Q: The target is a bacterial 3-hydroxyisobutyrate dehydrogenase, with this sequence: MARAVPLMECYAARIVHVGGAGAGQTTKMANQMCIAGVLGGLSEAIRLAQAADLDTERVFEAISGGAAQSWQMDNRWSTMTKGEFDHGFAIDWMRKDLGHALDEAKRLGLSAPVTALVDQFYARVQSDGGARQDTSALIRHLPEGENR

The starting minibinder has 93 residues: HHLNPEALSEEEAEYVYDEYERHPREVAGAVLSPEDERISNDIEMAMLHFENLQYEKFSPKSPEDAARIDRAIAAVGQLVLDLIELLRERRRQ

Structure prediction before any mutation:
Amino acid sequence: MARAVPLMECYAARIVHVGGAGAGQTTKMANQMCIAGVLGGLSEAIRLAQAADLDTERVFEAISGGAAQSWQMDNRWSTMTKGEFDHGFAIDWMRKDLGHALDEAKRLGLSAPVTALVDQFYARVQSDGGARQDTSALIRHLPEGENR
Amino acid sequence: HHLNPEALSEEEAEYVYDEYERHPREVAGAVLSPEDERISNDIEMAMLHFENLQYEKFSPKSPEDAARIDRAIAAVGQLVLDLIELLRERRRQ
Repeated sequence: MARAVPLMECYAARIVHVGGAGAGQTTKMANQMCIAGVLGGLSEAIRLAQAADLDTERVFEAISGGAAQSWQMDNRWSTMTKGEFDHGFAIDWMRKDLGHALDEAKRLGLSAPVTALVDQFYARVQSDGGARQDTSALIRHLPEGENR
Repeated sequence: HHLNPEALSEEEAEYVYDEYERHPREVAGAVLSPEDERISNDIEMAMLHFENLQYEKFSPKSPEDAARIDRAIAAVGQLVLDLIELLRERRRQ
């Protein structure tokens, strides 16, 4: 208990106050919408590289230091190419977050088509045994390279 | 409720998510005092940090980093629960 207080103060000092009631929820929604978009694009990029029979590690080296860089690319490219999705931020929780974002967008009269599309891709992965897998398992909605 | 401070079990992590999912419903439509609004915002931002640490948990840089991430998840998870209970107690008054 006493040992936890300094750590709690450290995390509390990093908490950004973003406004009145609901602003924190909306900020969290925005965060997950951004991640969904990044993983959607990343999934397609990896599958493109695989379908073109490229060395995916070389592709990562070529692009990860540039304008396409993201935390998800840096930390998930290798595991996504290997099909490794154990633990992490569960797809079940991402779908709840995206659902909240879609409901809020509807309430505000805002179009959120990327979010809506990626949420449907997550629905496919979720129903195909991916509910507890990391959000990067999104790539599973795209078939691995076919024999041709 | 007290979480394991060294690392959360899957059941403990699920408990944090479940308690957090109740929070928006508990404050929906309520008129909150400025202090209660701040506590509600702190719950949301702490949960964002909790979720970000879940992403990091999957990609630790070393065994020491994995242990650090596990302890951070536990500490932030406990913060989320403590803030939720604080707000519940304040609203009973």

What site does it occupy?

A: The site is largely helical. Binder helix 2 runs from the target's glycine-rich stretch around G24, past K28, to F89 and R76. Helix 1 meets target W93 and R132, and helix 3 lies near target Y11. All structures and outcomes here are computed predictions, untested by experiment.

Q: Each trial mutates the best binder so far, the reference. What does R38->A do?

A: It is predicted to be neutral, so the start remains the reference. The arginine in helix 2 only grazes target H17, and alanine has no lasting contact, so there seems little to lose.

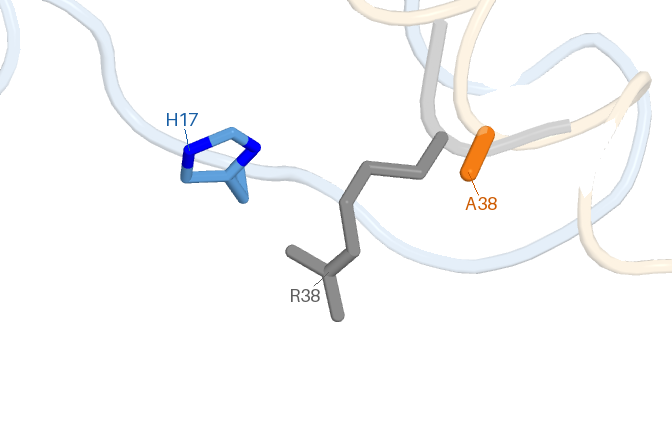
R38->A near target H17, with the old side chain gray, the new one orange and target residues blue. Dashes in these pictures mark polar contacts in a single prediction; the text goes by what most predictions agree on, which may be fewer bonds.

Q: What about Q54->H, farther along that helix?

A: Predicted affinity rises, and this becomes the reference. Glutamine rests against target F89, whereas histidine reaches both F89 and W93, plausibly because its ring offers these aromatics a broader surface. Binder L48 also gains contact with target K28, binder F50 meets target W93, and binder Y55 forms a hydrogen bond to target Q32.

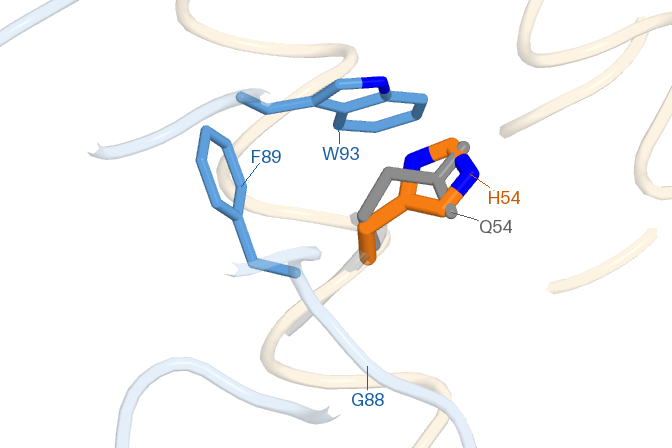
Q54->H with target G88, F89 and W93.

Q: And S59->A, in the loop after helix 2?

A: Predicted affinity holds steady, and serine stays. It hydrogen-bonds to target R76 and the backbone of N75, while alanine merely brushes them. Those bonds may bring little net gain, since water can satisfy the same groups.

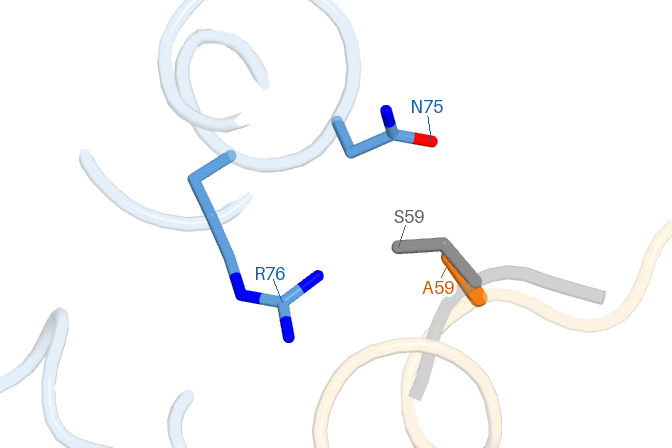
S59->A beside target N75 and R76.

Q: How does F58->G fare?

A: It is predicted to be beneficial and is carried forward. At the end of helix 2, phenylalanine lies against target R76, T79, F85 through G88, and D134. Glycine only skims R76, H87 and G88. Lost contacts do not explain a gain, though the ring may crowd this part of the target.

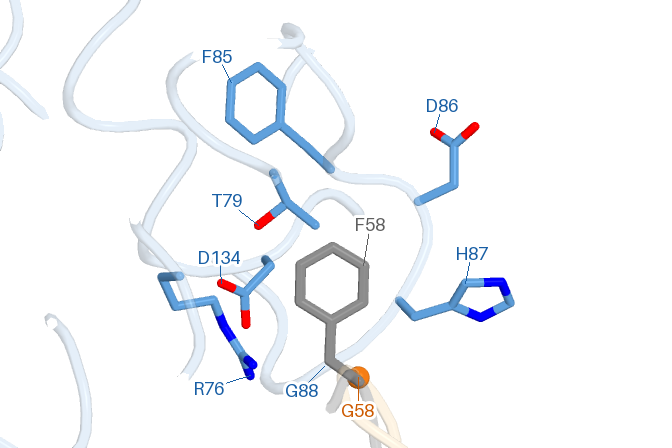
F58->G with target R76, T79, F85 through G88, and D134.

Q: What happens with E44->S?

A: Predicted affinity rises, giving a new reference. Both side chains sit against target G24 and Q25, but with serine, nearby binder N41 gains hydrogen bonds to the backbone of target G19, G20 and A23. A smaller, uncharged residue may let helix 2 settle against this glycine-rich stretch, where backbone groups are easy to reach.

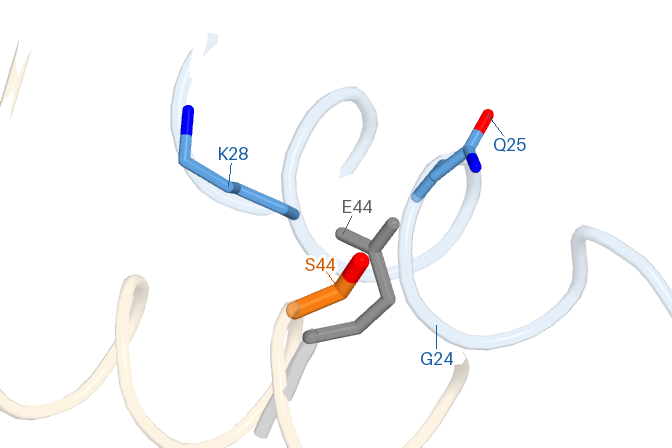
E44->S near target G24, Q25 and K28.

Q: Does E37->W change anything?

A: The prediction is neutral, and the mutation is not kept. Glutamate and tryptophan both touch target A21, so the large ring finds no additional partner from this part of helix 2.

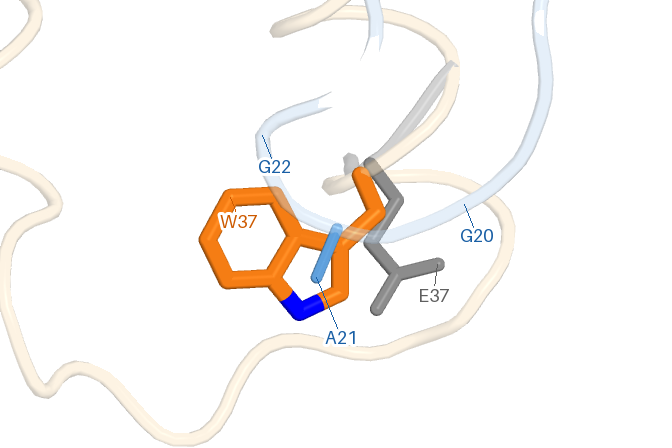
E37->W beside target G20, A21 and G22.

Q: What of L79->I, in helix 3?

A: Predicted affinity is about the same, so leucine remains. The contact shifts from target M8 to Y11, apparently trading one hydrophobic partner for a comparable one.

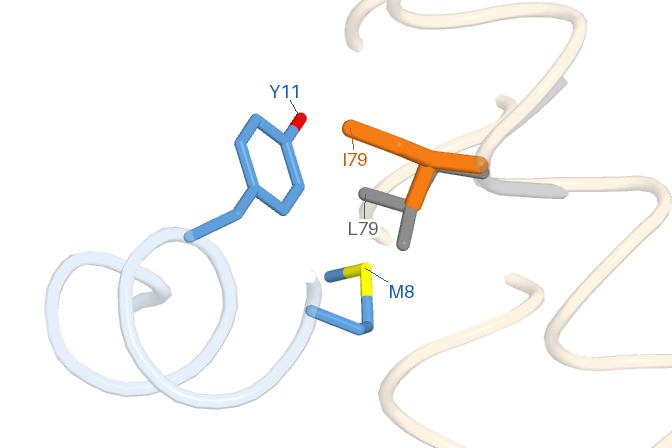
L79->I with target M8 and Y11.

Q: How do M47->W and H49->N do together?

A: The pair is predicted to be deleterious and is dropped. Tryptophan lies against target K28, as methionine does. Asparagine gives up histidine's contact with target Y11 and only grazes A12 and R14. Although contacts appear with target M1, L7 and M8, binder N41 loses its hydrogen bond to the backbone of target A23. Either mutation could be unsettling helix 2.

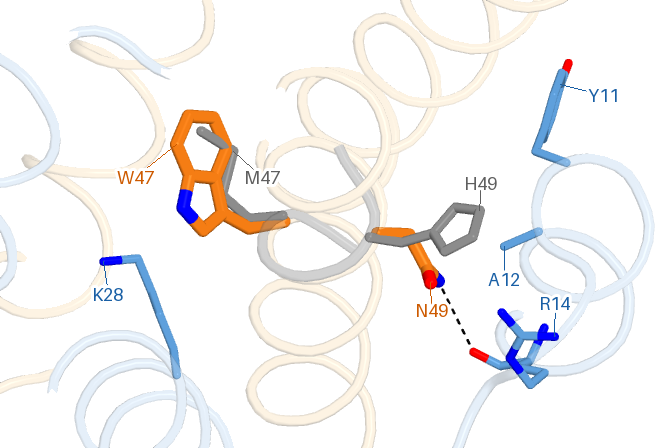
M47->W and H49->N with target Y11, A12, R14 and K28.

Q: And H49->L combined with G58->Y?

A: Predicted affinity falls sharply, so the reference stands. Leucine keeps the contact with target Y11, and tyrosine presses against target H87 and G88. Binder H54 loses target F89, and binder Y55 loses its hydrogen bond to target Q32. Crowding by a ring at 58 would fit the earlier phenylalanine result, but this trial does not separate the two mutations.

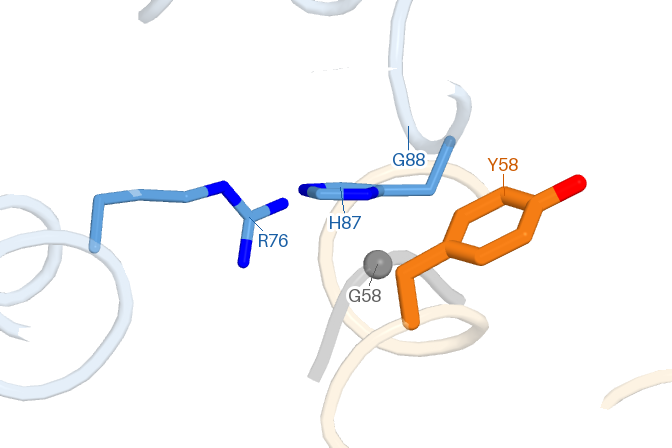
G58->Y near target R76, H87 and G88.

Q: What does H54->I do?

A: It is predicted to be neutral, and histidine stays. Isoleucine keeps target F89 and W93 and adds G88, while helix 1 loses contacts with target K96 and H100. Reaching both aromatics, which glutamine does not do, seems to matter more than having a ring.

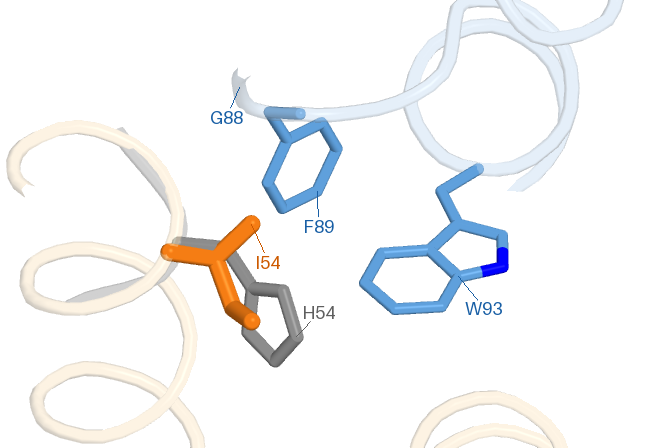
H54->I with target G88, F89 and W93.

Q: How about E89->L, in the binder's helix 3?

A: Predicted affinity hardly moves, and the reference is unchanged. Neither side chain holds a contact with the target, which probably explains why removing the charge matters so little.

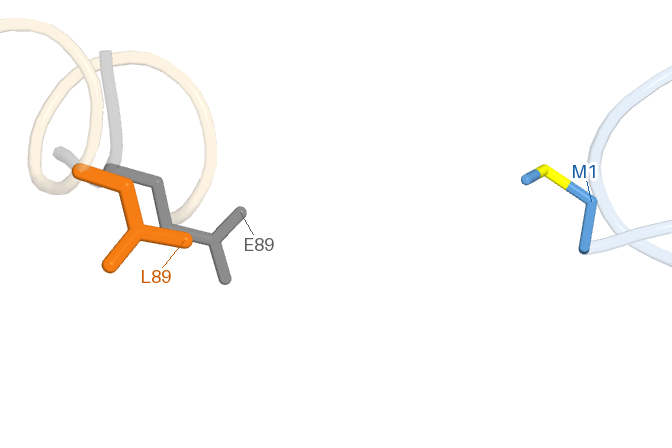
E89->L with target M1.

Q: What is the result of E51->H?

A: Predicted affinity falls, so glutamate is retained. Both residues lie against target K28 and F89, but only glutamate forms a salt bridge with K28. Histidine does remove a negative charge from beside target D97, yet the salt bridge appears to be worth more than that relief.

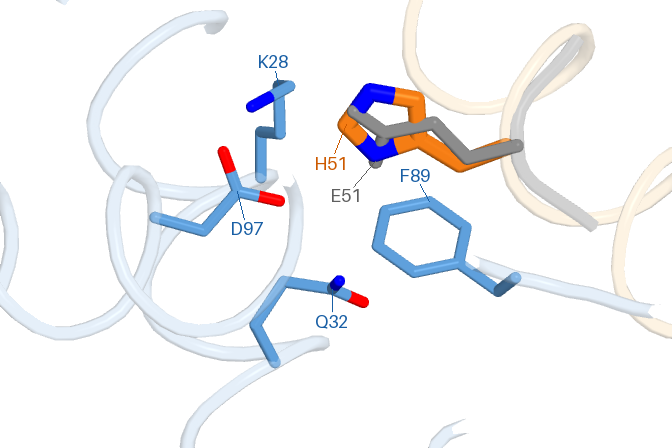
E51->H among target K28, Q32, F89 and D97.

Q: And L86->F?

A: This mutation is predicted to be neutral and is left behind. Leucine in helix 3 brushes target A2, whereas phenylalanine rests on M1. Chain ends are often mobile, so that contact may be worth little.

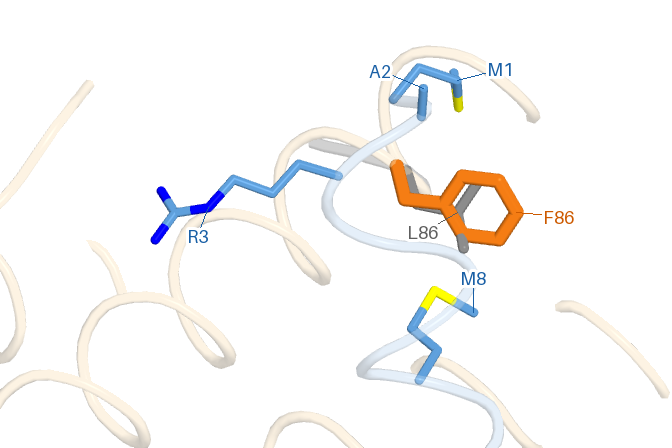
L86->F near target M1, A2, R3 and M8.

Q: What happens in helix 1 with Y17->F?

A: Predicted affinity stays level, and the reference keeps tyrosine. Removing the hydroxyl costs hydrogen bonds to target D97 and the backbone of W93, and the residue also loses touch with target K96. The ring still lies against W93, suggesting that nonpolar contact is the useful part.

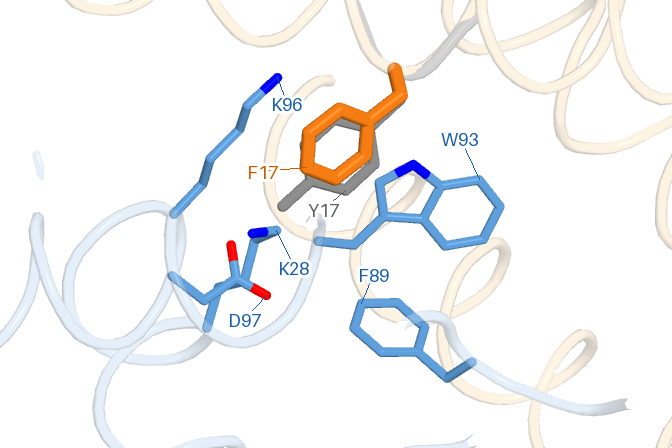
Y17->F with target K28, F89, W93, K96 and D97.

Q: How does N52->G compare?

A: It comes out neutral in the prediction and is not adopted. Asparagine only skims target N31, and glycine makes no lasting contact, so this helix 2 side chain seems to contribute little.

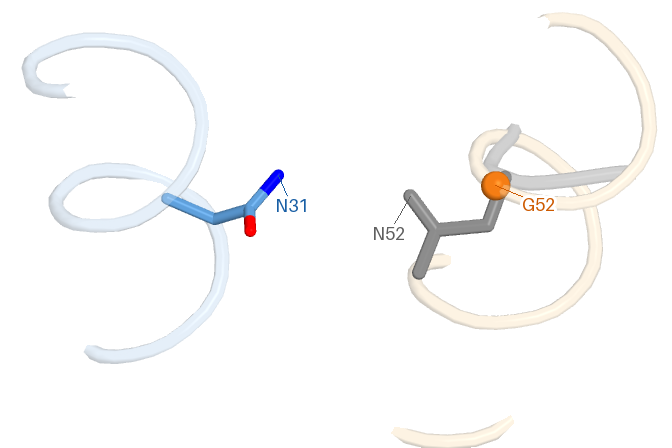
N52->G beside target N31.

Q: What about Y17->M together with P24->L?

A: The pair is predicted to be beneficial and becomes the reference. Methionine keeps the contact with target W93 without tyrosine's hydrogen bonds. Leucine retains proline's contact with target Q25 and adds H100, while binder E21 gains target K96. Replacing proline may also suit helix 1, but neither mutation can be credited alone.

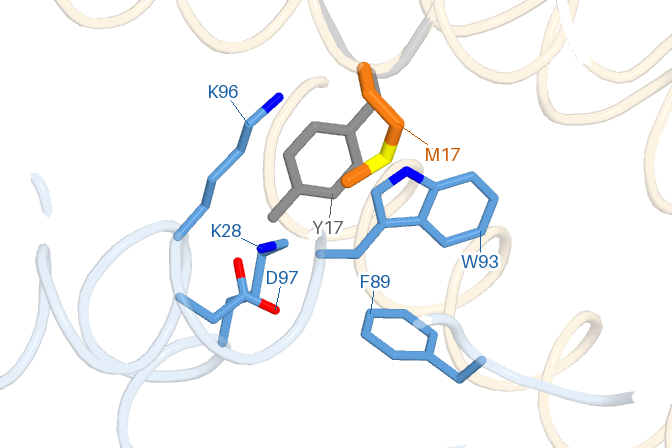
Y17->M with target K28, F89, W93, K96 and D97.

Q: And A13->M?

A: Predicted affinity is essentially unchanged, so alanine stays. It touches target W93, while methionine has no stable contact. The loss may be tolerated because other binder residues also cover W93.

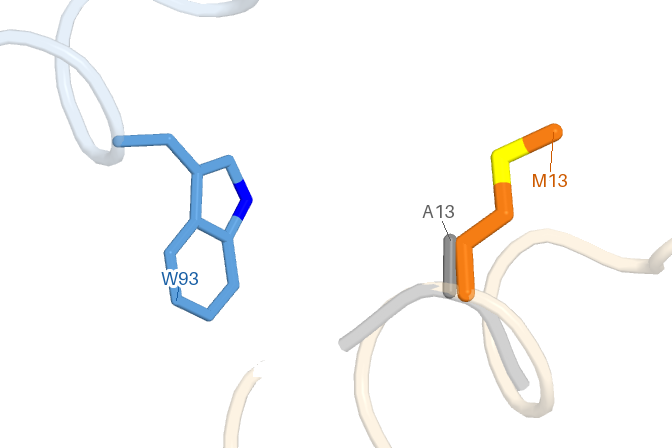
A13->M near target W93.

Q: Which design is best overall?

A: The one carrying Y17->M, P24->L, E44->S, Q54->H and F58->G. Its predicted affinity is far above that of the start, and its interface is modelled with confidence.

Its sequence is: HHLNPEALSEEEAEYVMDEYERHLREVAGAVLSPEDERISNDISMAMLHFENLHYEKGSPKSPEDAARIDRAIAAVGQLVLDLIELLRERRRQ

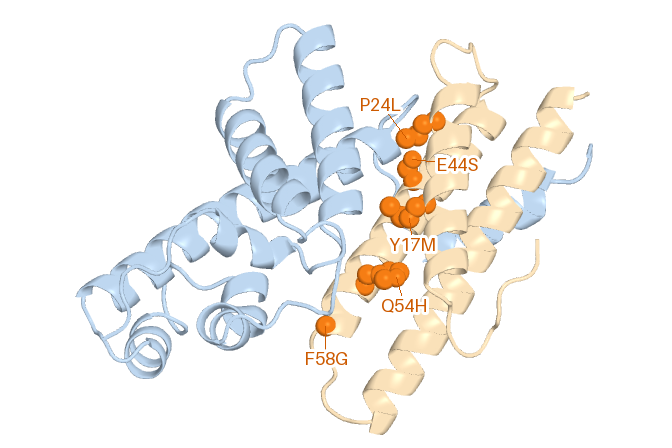
The whole final complex, with the target pale blue, the binder pale orange and side chains that differ from the start as orange spheres.

Q: What does this target want from a binder?

A: Along binder helix 2, the predictions favor a small residue such as serine at 44, with N41 bonding to the target's backbone, and glutamate at 51 to pair with target K28. They favor histidine or isoleucine at 54, spanning target F89 and W93, and glycine at 58. In helix 1, they favor methionine at 17 against target W93 together with leucine at 24 against target Q25 and H100.

The modelled interface also rests on binder M45, L48 and Y55, and on salt bridges from binder E10 and E14 to target R132, though no trial varies these. The predictions argue against an aromatic ring at 58, histidine at 51, and tryptophan at 47 combined with asparagine at 49. Extra hydrophobic surface at binder positions 13, 37, 86 and 89 brings no predicted gain.